Mutations in a minibinder against L-dopachrome isomerase

The surface that the binder covers on L-dopachrome isomerase from Eubacteriales consists mostly of loops. It includes the target's N-terminal methionine, several aromatic side chains and a neighboring polar stretch. All structures and binding effects described here are computed, not measured in a laboratory.

Target sequence: MPFVNVNTNTKITKAQEIAVKSEMGKAIENLGKTENWLMVGFNPEMPLYFQGSDAPAAFVDISVFGKSSDAQCEQMTAAVCDIVEKELGISASRTYVKYSGTAQWGWNRSNF

Starting binder, 88 residues: SEQVSERSFKMQKGTYERMVVELYKIAKSPNLRKNAEEAIKRAEEVLKNPTLEAATKAMQSFLALKKAAEQHGELEKLKKLKELIMQL

Structure prediction before any mutation:
């Protein structure tokens, strides 16, 4: 059960949203997850500076129920950077990807 | 969509099969048997007819089982089931 939250200072069109969401649905398999329980969020036009510059940048915040291995996260980071560069025009050199796992995850008014 | 559900199910078939095995072990508890048997039924429906609706009903039955285990102080018996749910 994963959440991929895409934060960027760039505009995102509806077509770009759909493309990124679809590619994230495939990419999440790198973490051993599937699109069935995937949530993808977008925060475009967020005031964002990296290395003191507001040139195009992204912070992709990935939360999972459970844990992911270092190798899984390595593969996912490469895939996320490729998606964000291809679809949003944001350089991989200006993209952060962060991972957090938890044993506390709620759905439908209850925790698992 | 239903197409997405089918692809995702092919990846997770083994996880549902392992859940059914674990749920049979949980069903040995008299306090959890009824909820575990309902969860088996719902997990087997996902294996037979893999839809988002079937997967949702299976997950609802797992949460009902967890509630029963809490009420009876038997949450430790669900540890492996929780680990399998984490794979979804």
């Amino acid at each position: 059960m994963p959440f991929v939250n895409v934060n960027t200072n760039t505009k995102i069109t509806k077509a770009q949203e759909i493309a990124v969401k679809s590619e994230m649905g495939k990419a999440i398999e790198n973490l051993g997850k599937t699109e069935n329980w995937l949530m993808v969020g977008f925060n475009p036009e967020m005031p964002l500076y990296f290395q003191g510059s507001d040139a195009p940048a992204a912070f992709v915040d990935i939360s999972v129920f459970g844990k992911s291995s270092d190798a899984q996260c390595e593969q996912m980071t490469a895939a996320v950077c490729d998606i964000v560069e291809k679809e949003l025009g944001i350089s991989a050199s200006r993209t952060y990807v962060k991972y957090s796992g938890t044993a506390q995850w709620g759905w439908n008014r209850s925790n698992f | 969509s239903e197409q997405v559900s089918e692809r995702s199910f092919k990846m997770q078939k083994g996880t549902y099969e392992r859940m059914v095995v674990e749920l049979y072990k949980i069903a040995k508890s008299p306090n959890l048997r009824k909820n575990a048997e309902e969860a088996i039924k719902r997990a087997e429906e996902v294996l037979k007819n893999p839809t988002l609706e079937a997967a949702t009903k299976a997950m609802q039955s797992f949460l009902a089982l967890k509630k029963a285990a809490e009420q009876h102080g038997e949450l430790e018996k669900l540890k492996k089931l929780k680990e399998l749910i984490m794979q979804l």

At the start, the binder's third helix lies against target Trp37, Trp107 and Phe112, its fourth helix against target Phe65 and Ala103, and its N-terminal loop against target Glu29 and Thr34. Each mutant is compared with the reference, meaning the best design so far. All mutations are in the binder.

The first mutant carries methionine in place of Ser5, arginine in place of Glu6 and lysine in place of Gln87, and it roughly matches the reference in predicted binding. Met5 settles against target Asn36, and binder Lys67 gains a hydrogen bond to target Ser110. Arg6 finds no steady partner, while Lys87, like the glutamine, only grazes target Gly32 and Lys33. The added contacts bring no clear benefit, and the starting design remains the reference.

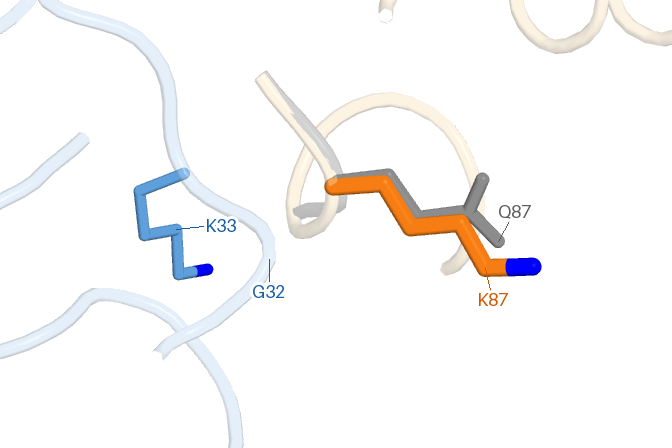
Lysine in place of Gln87 near target Gly32 and Lys33, with the old side chain gray, the new one orange and target residues blue. In every panel, a dashed line is a polar contact in that particular model; some don't hold up in repeat predictions, and the text doesn't count them.

With isoleucine in place of Val4, arginine in place of Leu52 and glutamate in place of Lys82, the complex shows impaired binding in the prediction. Lys82 rests on target Phe65 and Phe112 and hydrogen-bonds to the backbone of target Ala103. The shorter, negative glutamate loses that bond and hardly reaches the rings, a plausible cause of the decline. At target Asn36, Ile4 gains contact as Arg52 gives some up. The mutations are dropped.

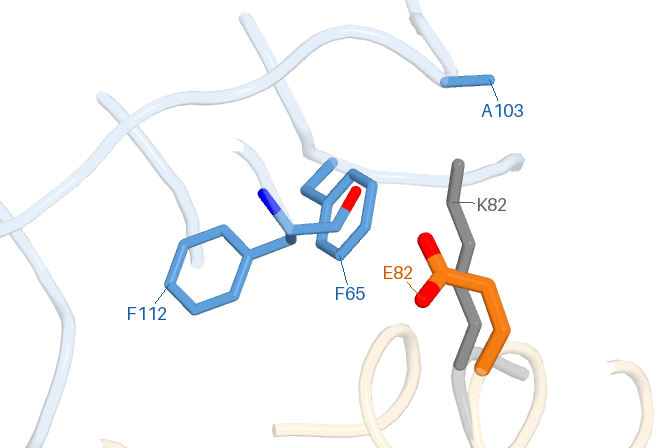
Glutamate in place of Lys82, with target Phe65, Ala103 and Phe112.

The next mutant has valine in place of Phe9, isoleucine in place of Met11, glutamate in place of Lys13 and leucine in place of Ile85; predicted binding is enhanced. Val9 fits against target Asn36, which the phenylalanine only brushes. Binder Lys10 takes over from Arg7 in a salt bridge with target Glu29, and its backbone bonds to target Asn36. Ile11 and Leu85 touch the target less than their predecessors, and Glu13 has no steady contact, so the gain may reflect a better seating of the loop. All four mutations enter the reference.

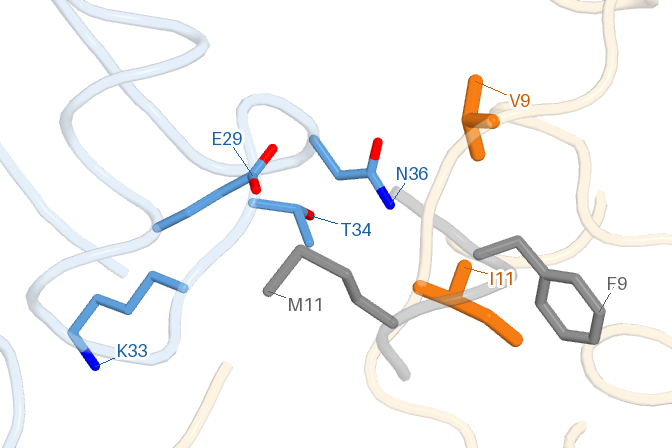
Isoleucine in place of Met11 and valine in place of Phe9, with target Glu29, Thr34 and Asn36.

The variant with arginine in place of Gln12, glutamine in place of Met86 and alanine in place of Leu88 is predicted to be a far worse binder than the reference. It cannot be placed reliably on the target, so its contacts are unknown. In the reference, Met86 lies against target Phe65, Gly66 and Ala103, a largely nonpolar patch that may suit a polar amide poorly. The reference stands.

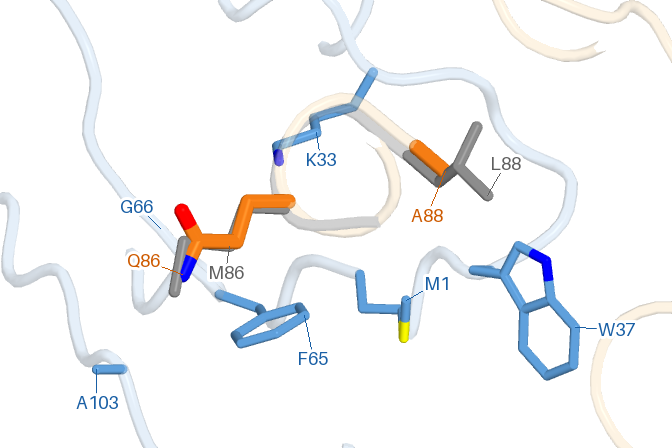
Glutamine in place of Met86 and alanine in place of Leu88, with target Met1, Trp37, Phe65 and Ala103.

Given leucine in place of Gln12, isoleucine in place of Ala55 and methionine in place of Leu88, the binder is expected to associate far less readily than the reference. All three add packing: Leu12 on target Thr34, Ile55 on target Asn36 and Trp37, and Met88 on target Met1 and Trp37. However, binder Val9 loses its packing on target Asn36, and Lys10 its salt bridge. The new side chains may displace the loop, and none is kept.

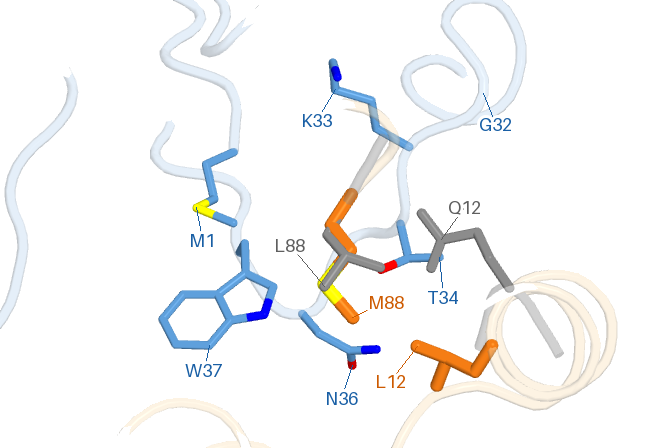
Methionine in place of Leu88 and leucine in place of Gln12, with target Met1, Gly32, Thr34 and Trp37.

A binder carrying aspartate in place of Ala55, serine in place of Thr56, glutamate in place of Leu85 and aspartate in place of Leu88 falls far short of the reference in predicted binding. No dependable bound structure emerges. Three carboxylates arrive at positions near target Met1, Trp37, Phe65 and Phe112, where shedding their water would probably be costly. The mutant is discarded.

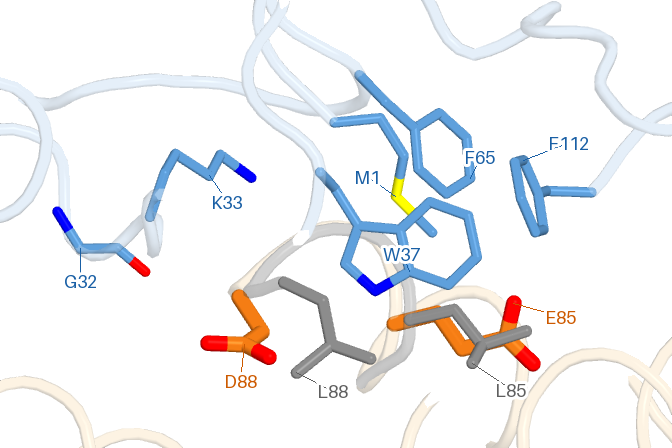
Aspartate in place of Leu88 and glutamate in place of Leu85, with target Met1, Trp37, Phe65 and Phe112.

With proline in place of Ser8, glutamate in place of Lys25 and methionine in place of Leu78, the modelled complex shows improved binding. None of these positions touches the target steadily, before or after, and binder Gln12 loses its hydrogen bond to the backbone of target Gly32. The contacts therefore do not explain the gain, although proline could stiffen the loop. This mutant becomes the reference.

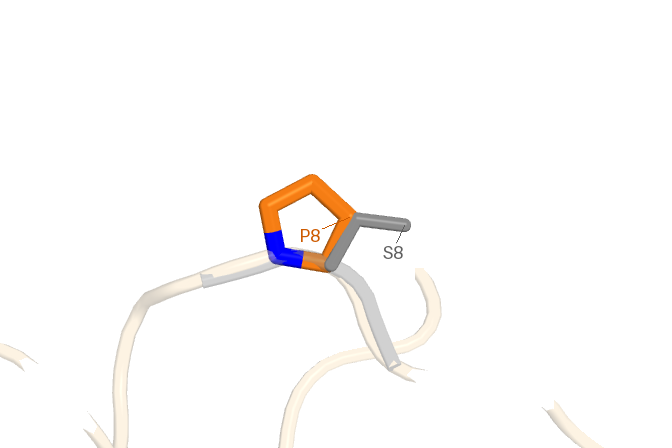
Proline in place of Ser8, with no target residue near enough to draw.

Another mutant has tyrosine in place of Ile11, valine in place of Thr56, isoleucine in place of Leu63 and tyrosine in place of Lys66; computed binding is greatly diminished. Val56 loosens the contact with target Trp107, and Tyr66 leans on target Phe112 but lacks the lysine's hydrogen bond to the backbone of target Asn111. Ile63 keeps the leucine's partners, and Tyr11 stays marginal. A poorer fit along the third helix is a possible cause. The reference is unchanged.

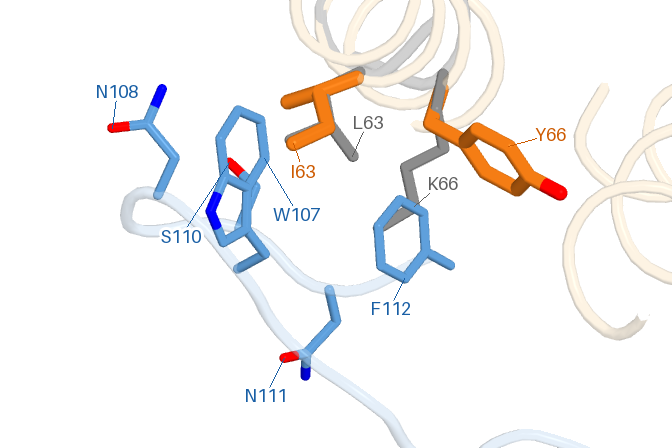
Isoleucine in place of Leu63 and tyrosine in place of Lys66, with target Trp107, Ser110, Asn111 and Phe112.

The variant with glutamate in place of Tyr16, isoleucine in place of Leu63 and tyrosine in place of Leu88 looks, as modelled, like a much worse binder than the reference. Its position on the target is too uncertain to assign contacts. A charge near target Trp37, a beta-branched residue in the third helix and a bulkier C-terminus could each contribute. None is retained.

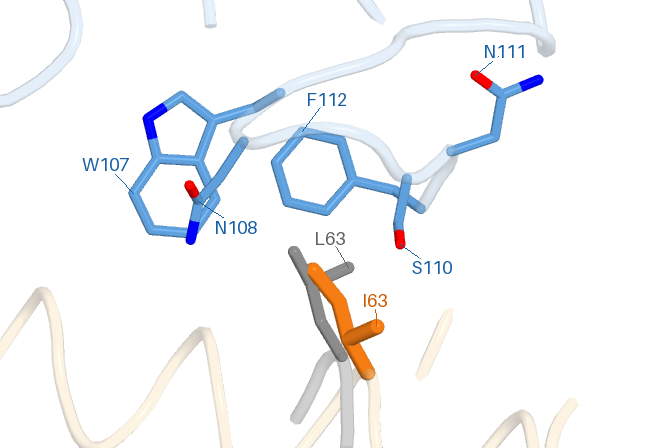
Isoleucine in place of Leu63, with target Trp107, Ser110 and Phe112.

With lysine in place of Tyr16, glutamate in place of Gln60 and phenylalanine in place of Leu85, the binder is predicted to associate far less readily. Again, no reliable complex results. In the reference, Gln60 lies on target Trp107 and Tyr16 skims target Trp37, so charges beside these rings may be unwelcome, and Phe85 may be too large for its space. The reference holds.

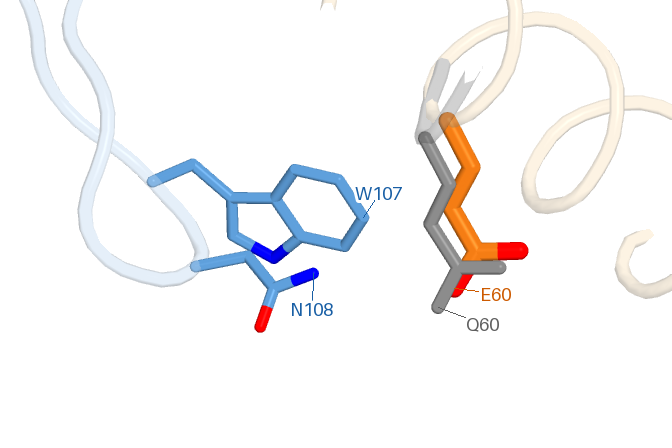
Glutamate in place of Gln60, with target Trp107 and Asn108.

The binder carrying threonine in place of Ala55, alanine in place of Glu76 and lysine in place of Gln87 outperforms the reference in predicted binding. Where alanine only grazes target Trp37, threonine, a small residue with a hydroxyl, hydrogen-bonds to target Asn36. Binder Gln12 regains its bond to target Gly32, although Lys10 loses its backbone bond to target Asn36 and Leu52 its packing there. Ala76 has no steady contact, and Lys87 remains peripheral, making Thr55 the likeliest contributor, though it is not tested alone. All three are carried forward.

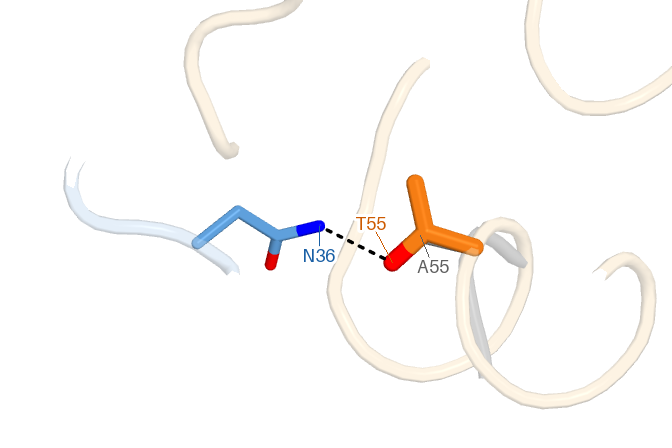
Threonine in place of Ala55, with target Asn36.

Following the introduction of threonine in place of Ile11, leucine in place of Met59 and valine in place of Lys66, predicted binding is severely impaired. Val66 loses the bond to target Asn111 and most of the contact with target Phe112, and Thr11 has no steady partner. Leu59 still meets target Met1, Trp37, Trp107 and Phe112, but a branched chain may fill this hydrophobic site less well than flexible methionine. The mutations are dropped.

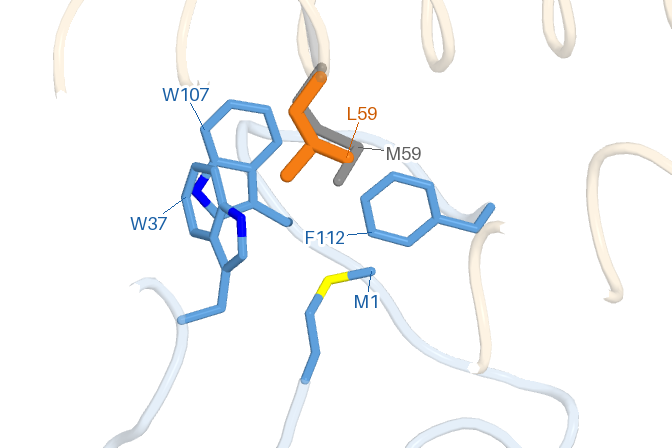
Leucine in place of Met59, with target Met1, Trp37, Trp107 and Phe112.

The next mutant has phenylalanine in place of Val9, asparagine in place of Lys10 and alanine in place of Thr55; modelled binding is sharply diminished. Phe9 still rests on target Asn36, but neutral Asn10 cannot form the salt bridge with target Glu29, and Ala55 loses the hydrogen bond to target Asn36. These losses seem to outweigh a new salt bridge between binder Arg7 and target Glu35. The reference stays.

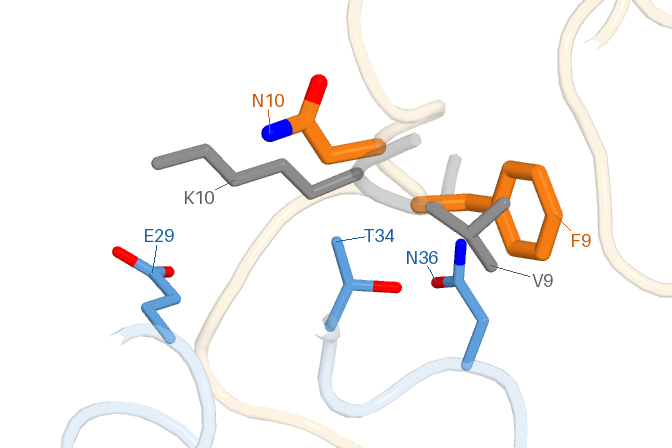
Asparagine in place of Lys10 and phenylalanine in place of Val9, with target Glu29, Thr34 and Asn36.

The variant with phenylalanine in place of Met86, arginine in place of Lys87 and methionine in place of Leu88 looks like a worse binder in the prediction. Phe86 and Arg87 keep their predecessors' contacts. Met88 adds packing on target Met1 and Trp37, while binder Met59 loses touch with target Met1, which suggests crowding around that target residue. The mutant is not adopted.

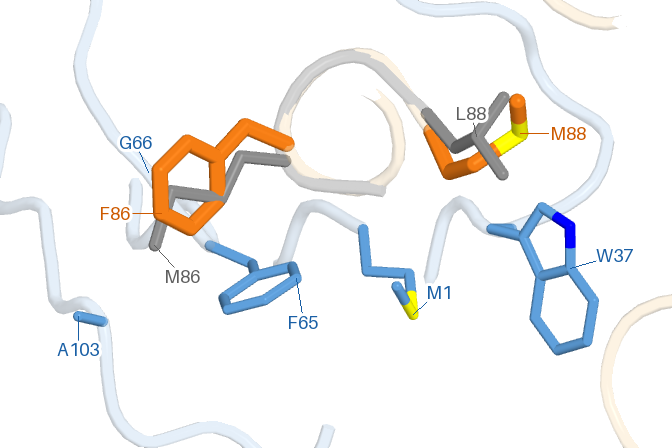
Phenylalanine in place of Met86 and methionine in place of Leu88, with target Met1, Trp37, Phe65 and Ala103.

Given methionine in place of Gln12, phenylalanine in place of Leu63 and arginine in place of Lys82, the binder is expected to associate less readily than the reference. Met12 trades the bond to target Gly32 for packing on target Lys33 and Thr34. Phe63 extends to target Ser110 and Asn111, and Arg82 bonds to the backbone of target Phe112 instead of packing against that residue. Binder Met86 loses contact with target Ala103, perhaps because the larger residues shift the helices. The reference is kept.

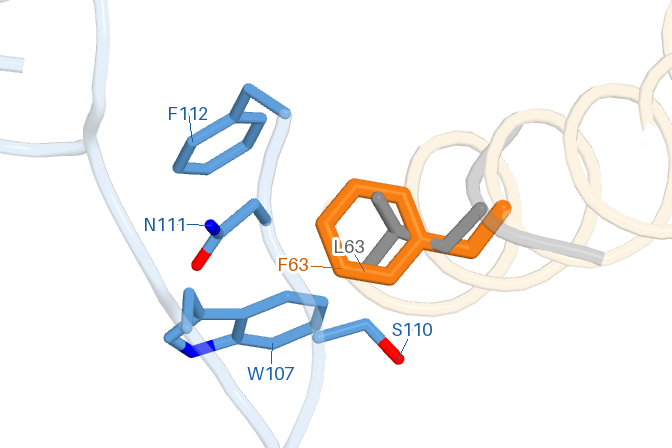
Phenylalanine in place of Leu63, with target Trp107, Ser110, Asn111 and Phe112.

A binder carrying phenylalanine in place of Tyr16, isoleucine in place of Leu52 and methionine in place of Gln60 underperforms the reference in computed binding. Met60 lies on target Trp107 as glutamine does, Ile52 still skims target Asn36, and Phe16 loses only a faint contact with target Trp37. These small differences leave the decline unexplained. None of the three is kept.

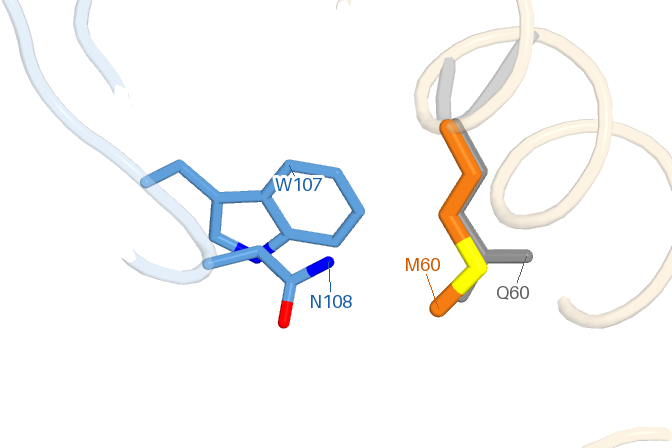
Methionine in place of Gln60, with target Trp107 and Asn108.

With proline in place of Leu63, tyrosine in place of Lys66, asparagine in place of Leu85 and isoleucine in place of Leu88, the modelled complex shows greatly impaired binding. Pro63 no longer reaches target Trp107 and, lacking a backbone amide hydrogen, probably distorts the third helix. Tyr66 loses the bond to target Asn111, Asn85 only brushes target Phe65, and the backbone of Ile88 switches from target Met1 to target Lys33. The mutant is discarded.

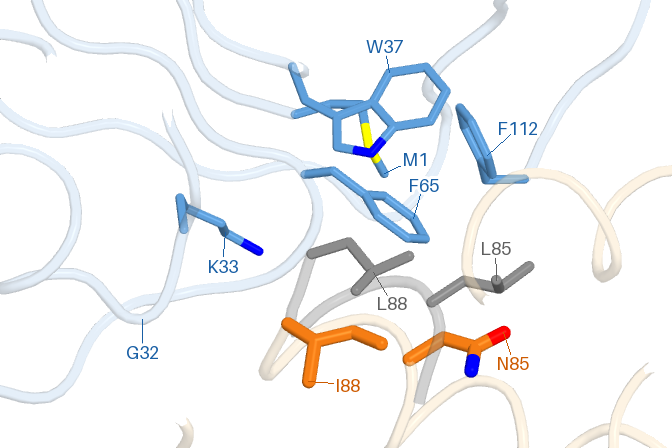
Isoleucine in place of Leu88 and asparagine in place of Leu85, with target Met1, Lys33, Phe65 and Phe112.

Another mutant has glutamate in place of Gln12, leucine in place of Met59, asparagine in place of Lys66 and alanine in place of Leu85; predicted binding is much diminished. Glu12 gains hydrogen bonds to target Thr34, but Leu59 misses target Met1, Asn66 scarcely reaches target Asn111 and Phe112, and Ala85 withdraws from target Phe112. Binder Thr55 also loses its bond to target Asn36. The shorter side chains probably leave the hydrophobic surface poorly covered. The reference stands.

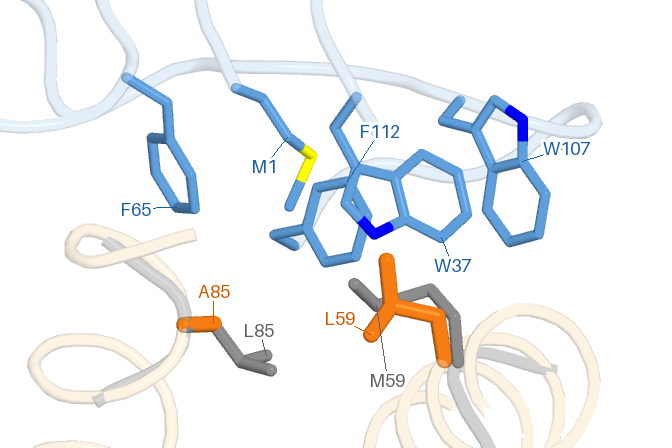
Leucine in place of Met59 and alanine in place of Leu85, with target Met1, Trp37, Phe65, Trp107 and Phe112.

The variant with asparagine in place of Lys10, tryptophan in place of Gln12, tyrosine in place of Lys82 and threonine in place of Met86 is predicted to be a far worse binder. Asn10 reduces the salt bridge with target Glu29 to a hydrogen bond, Tyr82 loses target Phe65, and both Tyr82 and Thr86 lose target Ala103. New packing by Trp12 on target Glu29, Gly32 and Thr34 apparently cannot compensate. The mutations are dropped.

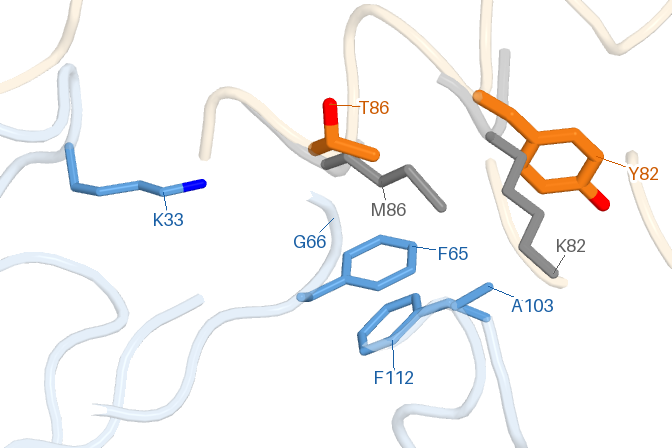
Threonine in place of Met86 and tyrosine in place of Lys82, with target Phe65, Gly66, Ala103 and Phe112.

The best design overall differs from the start by Pro8, Val9, Ile11, Glu13, Glu25, Thr55, Ala76, Met78, Leu85 and Lys87. It is predicted to bind far better than the starting binder, and its interface is modelled with confidence.

Final binder: SEQVSERPVKIQEGTYERMVVELYEIAKSPNLRKNAEEAIKRAEEVLKNPTLEATTKAMQSFLALKKAAEQHGELAKMKKLKELLMKL

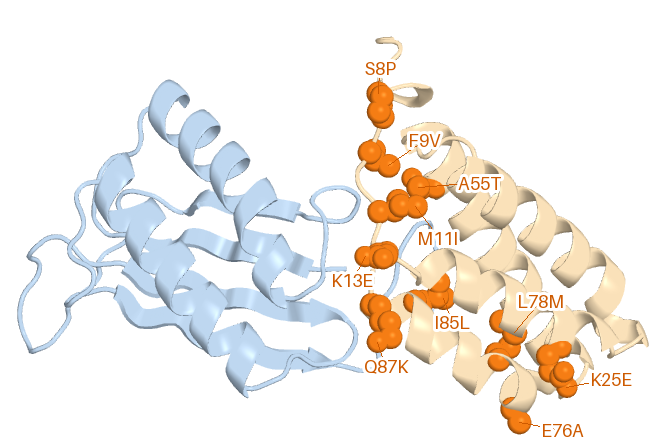
The whole final complex, with the target pale blue, the binder pale orange and the side chains that differ from the start as orange spheres.

The predictions favor a binder that covers the target's aromatic residues with long or aliphatic side chains. On the third helix, flexible Met59 spans target Met1, Trp37, Trp107 and Phe112, while Leu63 and the uncharged Thr56 and Gln60 cover target Trp107. On the fourth, Met86 lies against target Phe65, Gly66 and Ala103. Lysine suits binder positions 66 and 82, where it both rests on aromatic residues and hydrogen-bonds to the target backbone.

Along the polar stretch, the favored design has a positive Lys10 for target Glu29, a compact Val9 and a hydrogen-bonding Thr55 for target Asn36, and a polar Gln12 for the backbone of target Gly32. Binder Leu88 pairs its backbone with that of target Met1.

The predictions disfavor acidic residues beside the aromatic surface, proline within the third helix, shorter side chains at binder positions 10, 59, 66, 82 and 86, and extra bulk that gains packing at the expense of existing contacts. Because every mutant combines several mutations, each preference at a single position remains an inference.